How does a protein grip a surface that is partly greasy and partly charged? This site, on a DeoR family transcriptional regulator from Sulfobacillus thermosulfidooxidans, sets nonpolar side chains from helices and strands beside an acidic tail. Our binder is a nanobody of 121 residues.

The target: MNQDLRRARIVDIIMKNSAVKVEELAHELHASLATIRRDLTYLEKQGQILRTFGGAVSVPSSTELSLQKRALTHLEAKNRIAQASLPLLLTSQSVILDAGTTTGCLARLIPNDVSLTVITNGLNILMDLAYQDQIDLIALGGSLRHLNQAFIGDSAIMQLQTYHVDTCFLGAFGLDPGVGLTSPTAPQAYLKRKMAEAANKVYILADSSKFSVSFPHVTPLPHGVTVITEKAVDSTTAKKFHDRHWNIVSAAEFVDANHEGSA

The starting binder: QWQLVESGGGLVQAGGSLRLSCTASGRTLSDSMIGWYRQTAGNEREWVAFILGDVVTNYADSVKGRFTISRDNAKNTVYLQMNSLKPEDTAVYYCARITARGGRGTLYRRWGQGTPVTVSS

Computed backbone of the complex, before any changes:
């Protein structure tokens, strides 16, 4: 049984039993204790299980990580997505940056000499842009959701209704192509819908780990939305997004390994 | 060393159409971001359009509705279809491969040689 198949089987066992010991997994999968321990460490790092003393327990399907933990997760992928998104931002006069760590990576790439209107509900994004005087920075207010450091609620929605922008960049908690864009709570999903409605073009910035994740609250989005992701997209995944009438593009071809061109 | 080569420029009367081509030699353009720019004498190059992947396009306000950017990966070529041309569209047109890098992202452009377009009244 190869490593990927064994790890998938471990997750299945834990989900069925809620908790298991390392010895039980080693016996069932015909693998050494050392092998199982390495697998459990990997799976915990991916957020698929929780380690215990001598074993592991299931997580709720679609457990939300804090902003701080998400900022450390898949960082290279988020940076690549942000780099590929930068030209889309720089050819706009006004943008909405949804709260999130991937959109936060994009915000940190904005050059110091660029004039731009930026609307955001992300506390991390507001803090990163606070000293850039050339940016017309508009905070969407409301109730702060501490887990992801985002302002949400009716005040943000009412503010947003007074704007129309060139481009909206949405973050994603879940982006299973069979389900669409999903969030842990209804207010989050609704605010993302309103952000998309306020823009001429809508991009979802999502690393590929989000494609196997869904949360209970769907944000319905129109045709023509584009997903930007870090890896080359296999034909099965591309077909699923195209069946939704969404585009998907890969940042893989955008990274310049050579020092070509001029600023 | 690879090159971008523009072609399809020339003289055209106002209201007419041209199709510019940007072909790479020595590198596959496939899902690269490719932009078209134009330059009049004494001025900086002006962004016209770009394409990322097959379907992500954006246009300068001055050309929206008249110009269309597209790509044909089998021919390793990006096109700029220019319709309803005006004398103000007279310029040297350049294609460029656009990339970003570093912590504070600057867009970098690898330029072609340019193709002149003249729109007479």
């Amino acid at each position: 049984m190869n490593q990927d198949l064994r790890r998938a089987r471990i997750v299945d066992i834990i989900m069925k039993n809620s908790a298991v010991k390392v010895e039980e997994l080693a016996h069932e999968l015909h693998a050494s204790l050392a092998t199982i321990r390495r697998d459990l460490t990997y799976l915990e790092k991916q957020g698929q299980i929780l380690r215990t003393f001598g074993g592991a327990v299931s997580v709720p399907s679609s457990t939300e990580l804090s902003l701080q933990k998400r900022a450390l997760t898949h960082l290279e992928a988020k940076n690549r997505i942000a780099q590929a998104s930068l030209p889309l931002l720089l050819t706009s006069q006004s943008v909405i940056l949804d709260a999130g760590t991937t959109t936060g990576c994009l915000a940190r790439l904005i050059p110091n000499d660029v004039s731009l209107t930026v609307i955001t509900n992300g506390l991390n994004i507001l803090m990163d842009l606070a000293y850039q005087d050339q940016i017309d920075l508009i905070a969407l207010g409301g109730s702060l959701r501490h887990l992801n450091q985002a302002f949400i609620g009716d005040s943000a929605i009412m503010q947003l209704q007074t704007y129309h922008v060139d481009t909206c960049f949405l973050g994603a908690f879940g982006l299973d192509p069979g389900v669409g864009l999903t969030s842990p709570t209804a207010p989050q999903a609704y605010l993302k819908r309103k952000m998309a409605e306020a823009a001429n073009k809508v991009y979802i910035l999502a690393d590929s780990s989000k494609f196997s994740v869904s949360f209970p609250h769907v944000t319905p989005l129109p045709h023509g939305v584009t997903v930007i992701t870090e890896k080359a997209v296999d034909s099965t995944t591309a077909k699923k997004f195209h069946d939704r009438h969404w585009n998907i593009v890969s940042a893989a071809e955008f990274v310049d390994a050579n020092h070509e061109g001029s600023a | 060393q690879w090159q971008l080569v523009e072609s399809g420029g020339g003289l055209v009367q106002a209201g007419g159409s041209l199709r510019l081509s940007c072909t790479a030699s020595g590198r596959t353009l496939s899902d690269s971001m490719i932009g078209w720019y134009r330059q009049t004498a004494g001025n900086e190059r002006e962004w016209v359009a770009f394409i990322l992947g097959d379907v992500v396009t954006n246009y300068a306000d001055s050309v929206k509705g008249r110009f269309t950017i597209s790509r044909d990966n089998a021919k390793n070529t990006v096109y700029l279809q220019m319709n309803s041309l005006k004398p103000e569209d007279t310029a040297v047109y350049y294609c460029a491969r656009i990339t970003a890098r570093g912590g504070r992202g600057t867009l970098y452009r690898r330029w072609g040689q340019g193709t002149p377009v003249t729109v007479s009244s």

Every structure and binding outcome here is a computational estimate, and none has been measured. Each step mutates the incumbent, the best binder so far.

Binder Arg109, in CDR3, makes a backbone-to-backbone hydrogen bond with target Ser262. Does arginine 109 to histidine strengthen, weaken or preserve binding? Preserves it, by this estimate, so the incumbent stays. Histidine holds no steady contact, which suggests that this bond is dispensable.

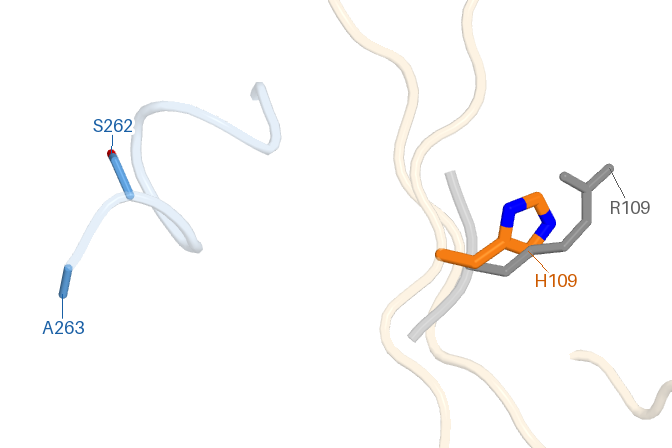
Arginine 109 to histidine near target Ser262 and Ala263, with the old side chain gray, the new one orange and target residues blue. Here and below, any dashes link polar atoms that lie close in one sampled model; the description keeps to bonds found in a majority of the models.

Binder Ala100 rests on target Gln83 and Phe254, and binder Leu107 on target Leu86 and Pro87. True or false: alanine 100 to methionine with leucine 107 to isoleucine costs binding? True, the predicted loss is large, and both are dropped. No reliable pose emerges. Crowding is plausible, but this step cannot apportion blame.

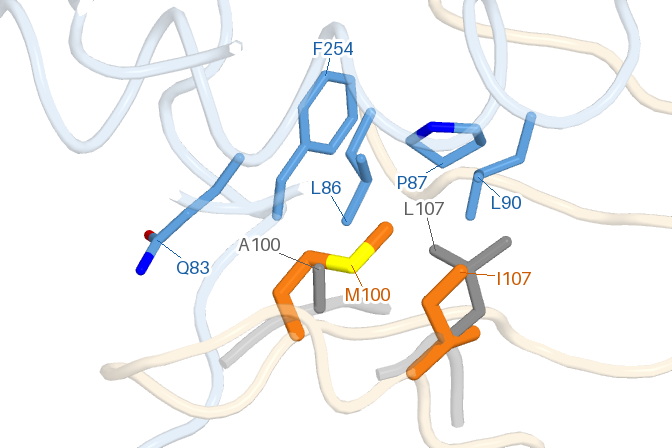
Alanine 100 to methionine and leucine 107 to isoleucine, with target Gln83, Leu86, Pro87 and Phe254.

Binder Gly102 only grazes target Gln83. How does binding shift with glycine 102 to aspartate? It is predicted to strengthen, and this becomes the incumbent. Aspartate lies against target Val255. Binder Arg104 gains a backbone hydrogen bond to target Gln83, while binder Gly105 loses its bond to target Leu109. Replacing a flexible glycine may settle CDR3 into a better arrangement.

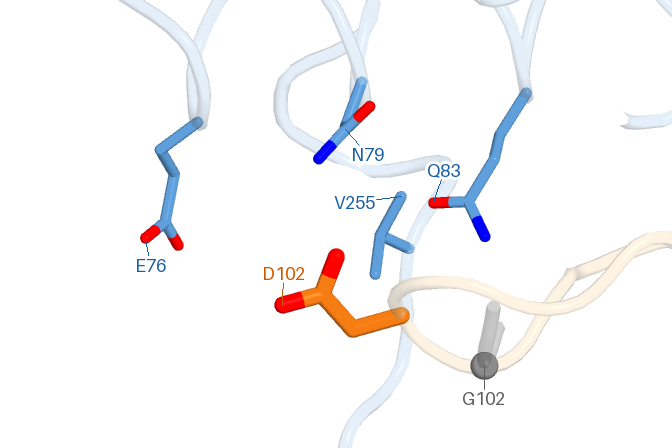
Glycine 102 to aspartate, with the old binder laid onto the new pose, near target Glu76, Gln83 and Val255.

Binder Val56, in CDR2, sits among target Leu88, Tyr203, Thr226 and Val249. How does valine 56 to threonine compare with the incumbent? It is predicted to fall far short, with no dependable pose. The shapes are similar, so the likely cost is burying a hydroxyl in largely nonpolar surroundings.

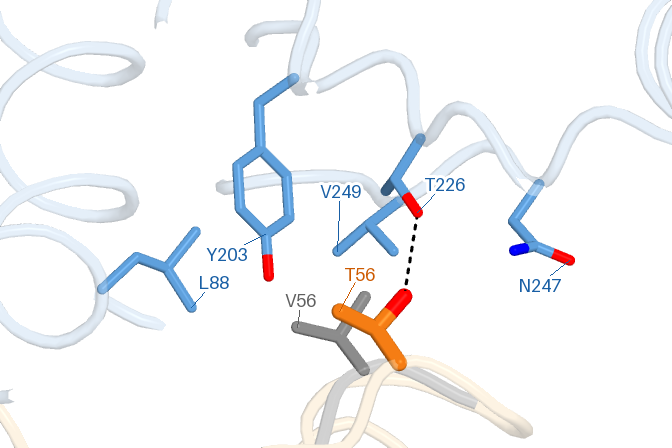
Valine 56 to threonine among target Leu88, Tyr203, Thr226 and Val249.

Binder Leu107 now touches target Pro87 and Phe254. Does leucine 107 to isoleucine, alone, make binding worse? Yes, far worse in the prediction, and the pose is uncertain. The two are isomers, so branching next to the backbone probably fits poorly here. This mutation could be enough to explain the earlier pair's result.

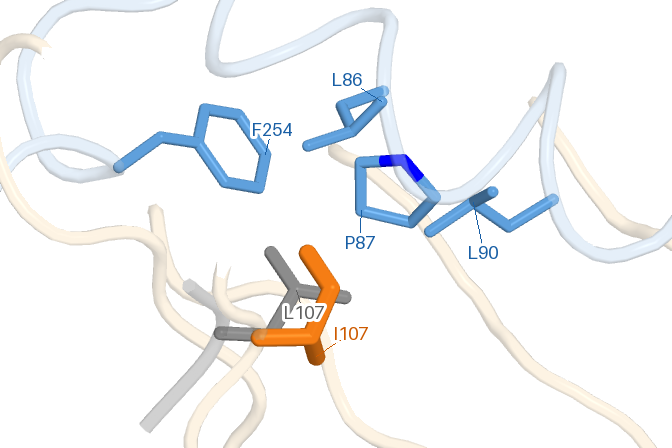
Leucine 107 to isoleucine near target Leu86, Pro87, Leu90 and Phe254.

Return to binder Arg109 and its backbone bond with target Ser262. True or false: arginine 109 to aspartate costs binding? True, as modelled, so arginine stays. Aspartate makes no lasting contact, the pose shifts, and binder Ala100 loses its backbone bonds to target Phe254 and Asp256. Since histidine is tolerated, the trouble may be negative charge near the acidic tail.

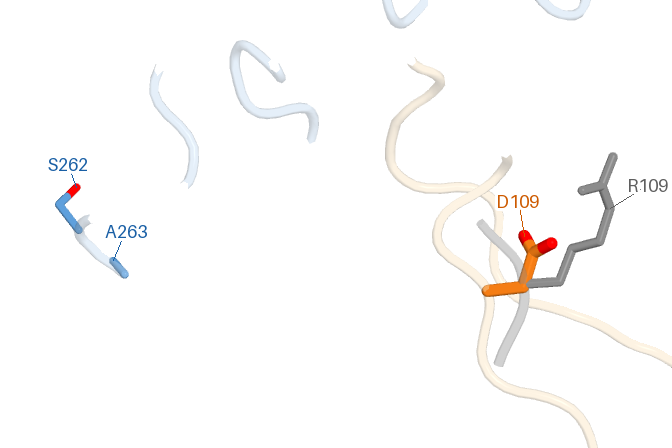
Arginine 109 to aspartate beside target Ser262 and Ala263.

Binder Arg27, in CDR1, just brushes target Glu253. What happens to binding with arginine 27 to asparagine? It is expected to weaken, and the incumbent stands. Asparagine finds no regular partner. So faint a contact explains little, though the lost charge may matter at longer range.

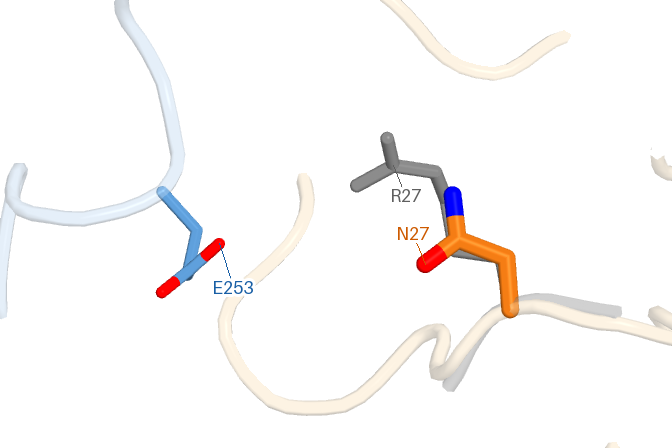
Arginine 27 to asparagine near target Glu253.

Binder Tyr108 lies along target His259, Gly261, Ser262 and Ala263. How does tyrosine 108 to threonine measure up? It underperforms in the prediction and is set aside. Threonine loses hold of the tail, and binder Arg109 and Trp111 lose their hydrogen bonds to target Ser262. The broad ring probably gives the tail a surface to settle on.

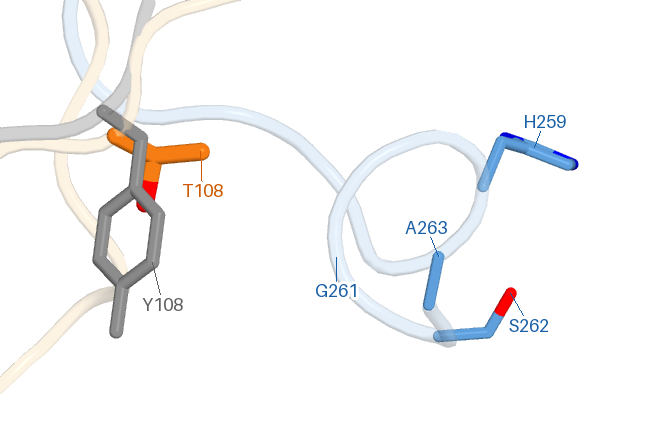
Tyrosine 108 to threonine with target His259, Gly261, Ser262 and Ala263.

Binder Val55 touches target Asn247, while binder Leu107 meets target Pro87 and Phe254. Does valine 55 to asparagine with leucine 107 to tyrosine bind worse? Yes, far worse by this estimate, and neither is kept. Yet asparagine hydrogen-bonds to target Asn247, and tyrosine bonds to the backbone of target Gln83 while touching Leu86, Pro87 and Phe254. The new bonds may not repay the cost of stripping water from polar groups, though neither mutation can be singled out.

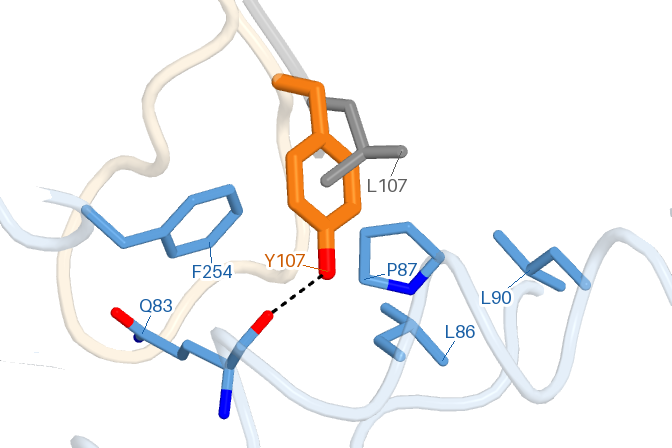
Leucine 107 to tyrosine with target Gln83, Leu86, Pro87 and Phe254.

Binder Ser32 scarcely reaches target Glu253, whereas binder Phe50 covers target Pro87, Leu88 and Thr91. True or false: serine 32 to aspartate with phenylalanine 50 to serine sacrifices binding? True, the computed loss is large, and no trustworthy pose remains. Removing the ring could leave a cavity, and aspartate could repel the target's glutamate. Either or both may be responsible.

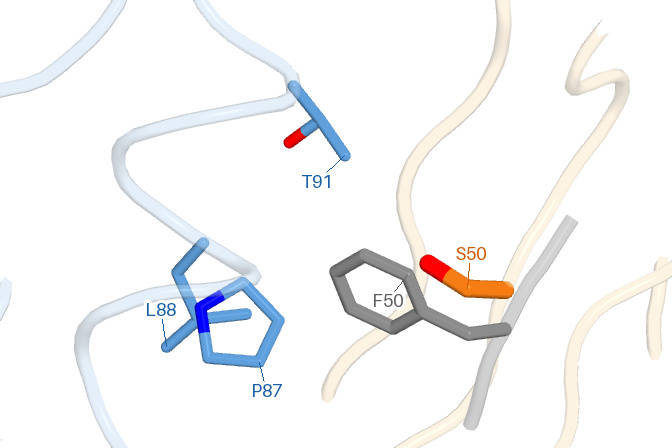
Phenylalanine 50 to serine against target Pro87, Leu88 and Thr91.

Binder Thr99 contacts target Phe254 and Asp256; binder Arg101 touches target His259 and bonds through its backbone to target Gln83. Which way does binding move with threonine 99 to serine and arginine 101 to glutamine? It is predicted to strengthen, and both join the incumbent. Serine makes only glancing contacts, glutamine keeps arginine's, and binder Arg110 loses its salt bridge to target Glu260. These contacts do not explain the gain, and the credit belongs to the pair.

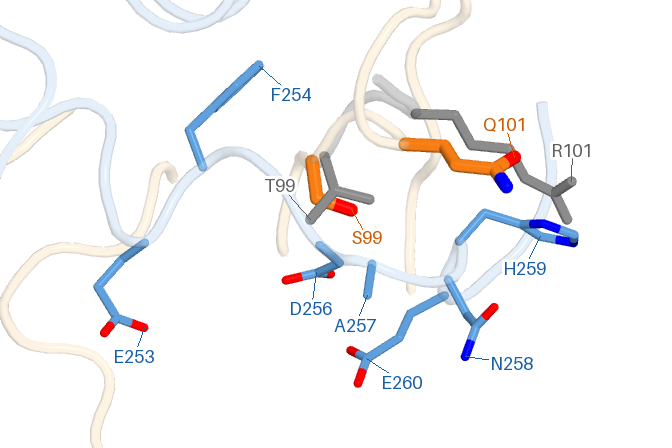
Threonine 99 to serine and arginine 101 to glutamine, with target Phe254, Asp256, His259 and Glu260.

Binder Leu52, in CDR2, leans on target Val249. How does leucine 52 to phenylalanine fare against the incumbent? It is predicted to outperform it by a wide margin, and takes its place. The ring keeps that contact and also reaches target Ala84, probably filling nonpolar space between strand and helix.

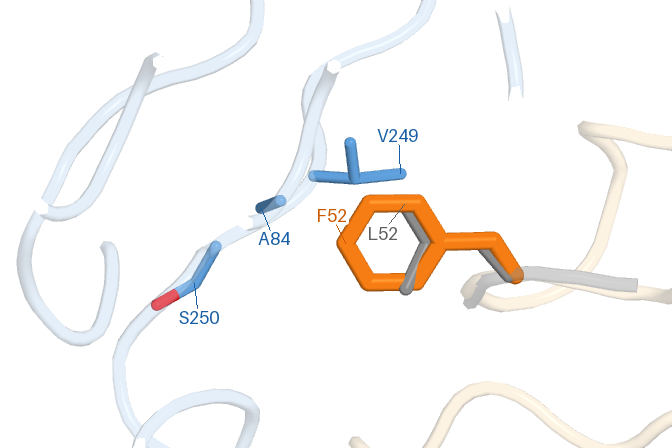
Leucine 52 to phenylalanine with target Ala84, Val249 and Ser250.

Binder Thr57 hydrogen-bonds through its backbone to target Lys201. Is threonine 57 to aspartate going to bind worse? Yes, by this estimate, so threonine stays. The backbone bond survives, but no salt bridge to the lysine appears, and binder Arg27 loses one with target Asp256. The local contacts leave the decline unexplained.

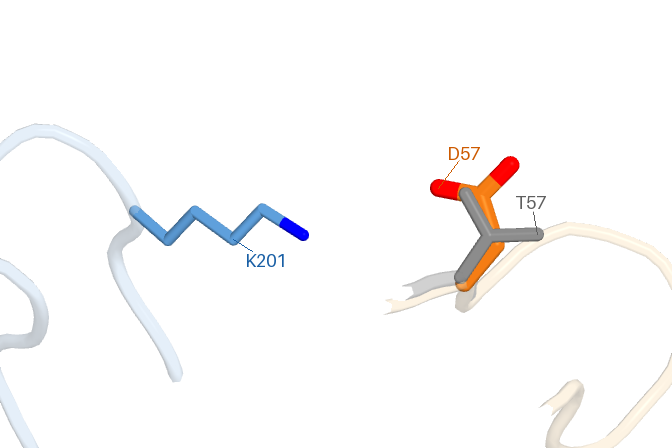
Threonine 57 to aspartate beside target Lys201.

Binder Leu107 now nestles against target Leu86, Pro87 and Phe254. True or false: leucine 107 to phenylalanine gives up binding? True, as computed, and leucine remains. The ring keeps those partners and adds target Leu90. Polar contacts rearrange elsewhere: binder Asp61 gains a hydrogen bond to target Gln93, while binder Arg27 and Asp102 lose links to target Asp256. The extra bulk may disturb the fit against the tail.

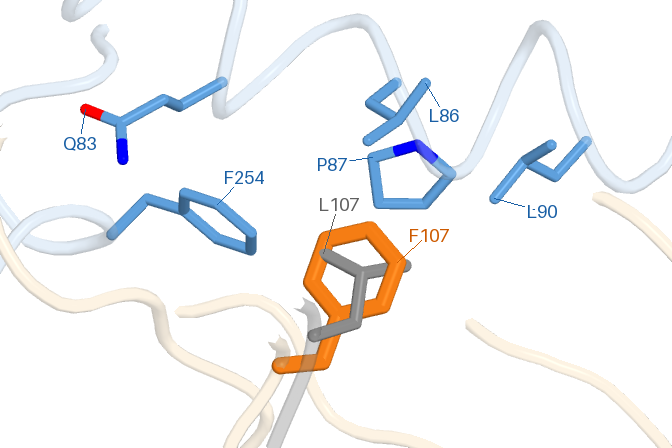
Leucine 107 to phenylalanine with target Leu86, Pro87, Leu90 and Phe254.

In this incumbent, binder Arg27 forms salt bridges with target Glu253, Asp256 and Glu260. How does binding respond to arginine 27 to phenylalanine? It is predicted to weaken, so the mutation is dropped. The ring makes no stable contact, and binder Arg97 loses its bridges to target Asp256 and Glu260, although binder Arg110 regains one to the latter. With asparagine also unfavorable, positive charge seems to matter here.

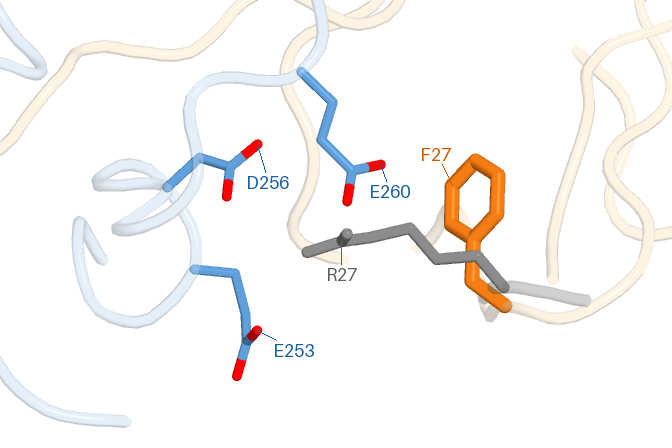
Arginine 27 to phenylalanine near target Glu253, Asp256 and Glu260.

The best design overall carries glycine 102 to aspartate, threonine 99 to serine, arginine 101 to glutamine and leucine 52 to phenylalanine. It is predicted to bind far better than the start, with a confidently modelled interface.

Its sequence: QWQLVESGGGLVQAGGSLRLSCTASGRTLSDSMIGWYRQTAGNEREWVAFIFGDVVTNYADSVKGRFTISRDNAKNTVYLQMNSLKPEDTAVYYCARISAQDGRGTLYRRWGQGTPVTVSS

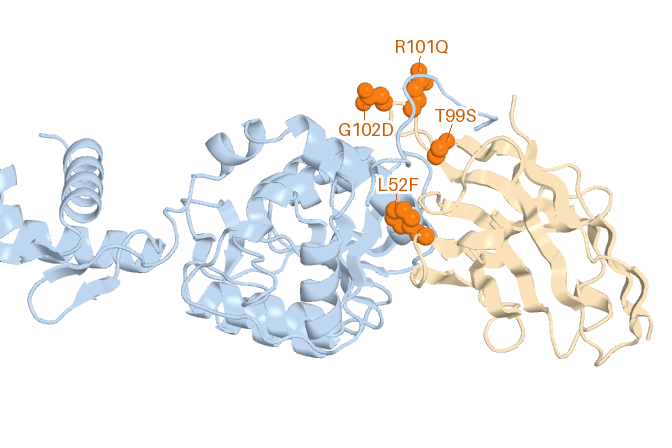
The final complex, with the target pale blue, the binder pale orange and side chains that differ from the start as orange spheres.

So what does this target want? Against its helix and strands, the predictions favor well-fitted nonpolar binder residues: Phe52, Val56, Leu107 and probably Phe50. Along its tail, they favor a positive charge at binder position 27 and an aromatic ring at 108, with Asp102 and the Ser99 and Gln101 pair in CDR3. They disfavor a hydroxyl at 56, aspartate at 57 or 109, and a rebranched or bulkier side chain at 107, even one that adds contacts.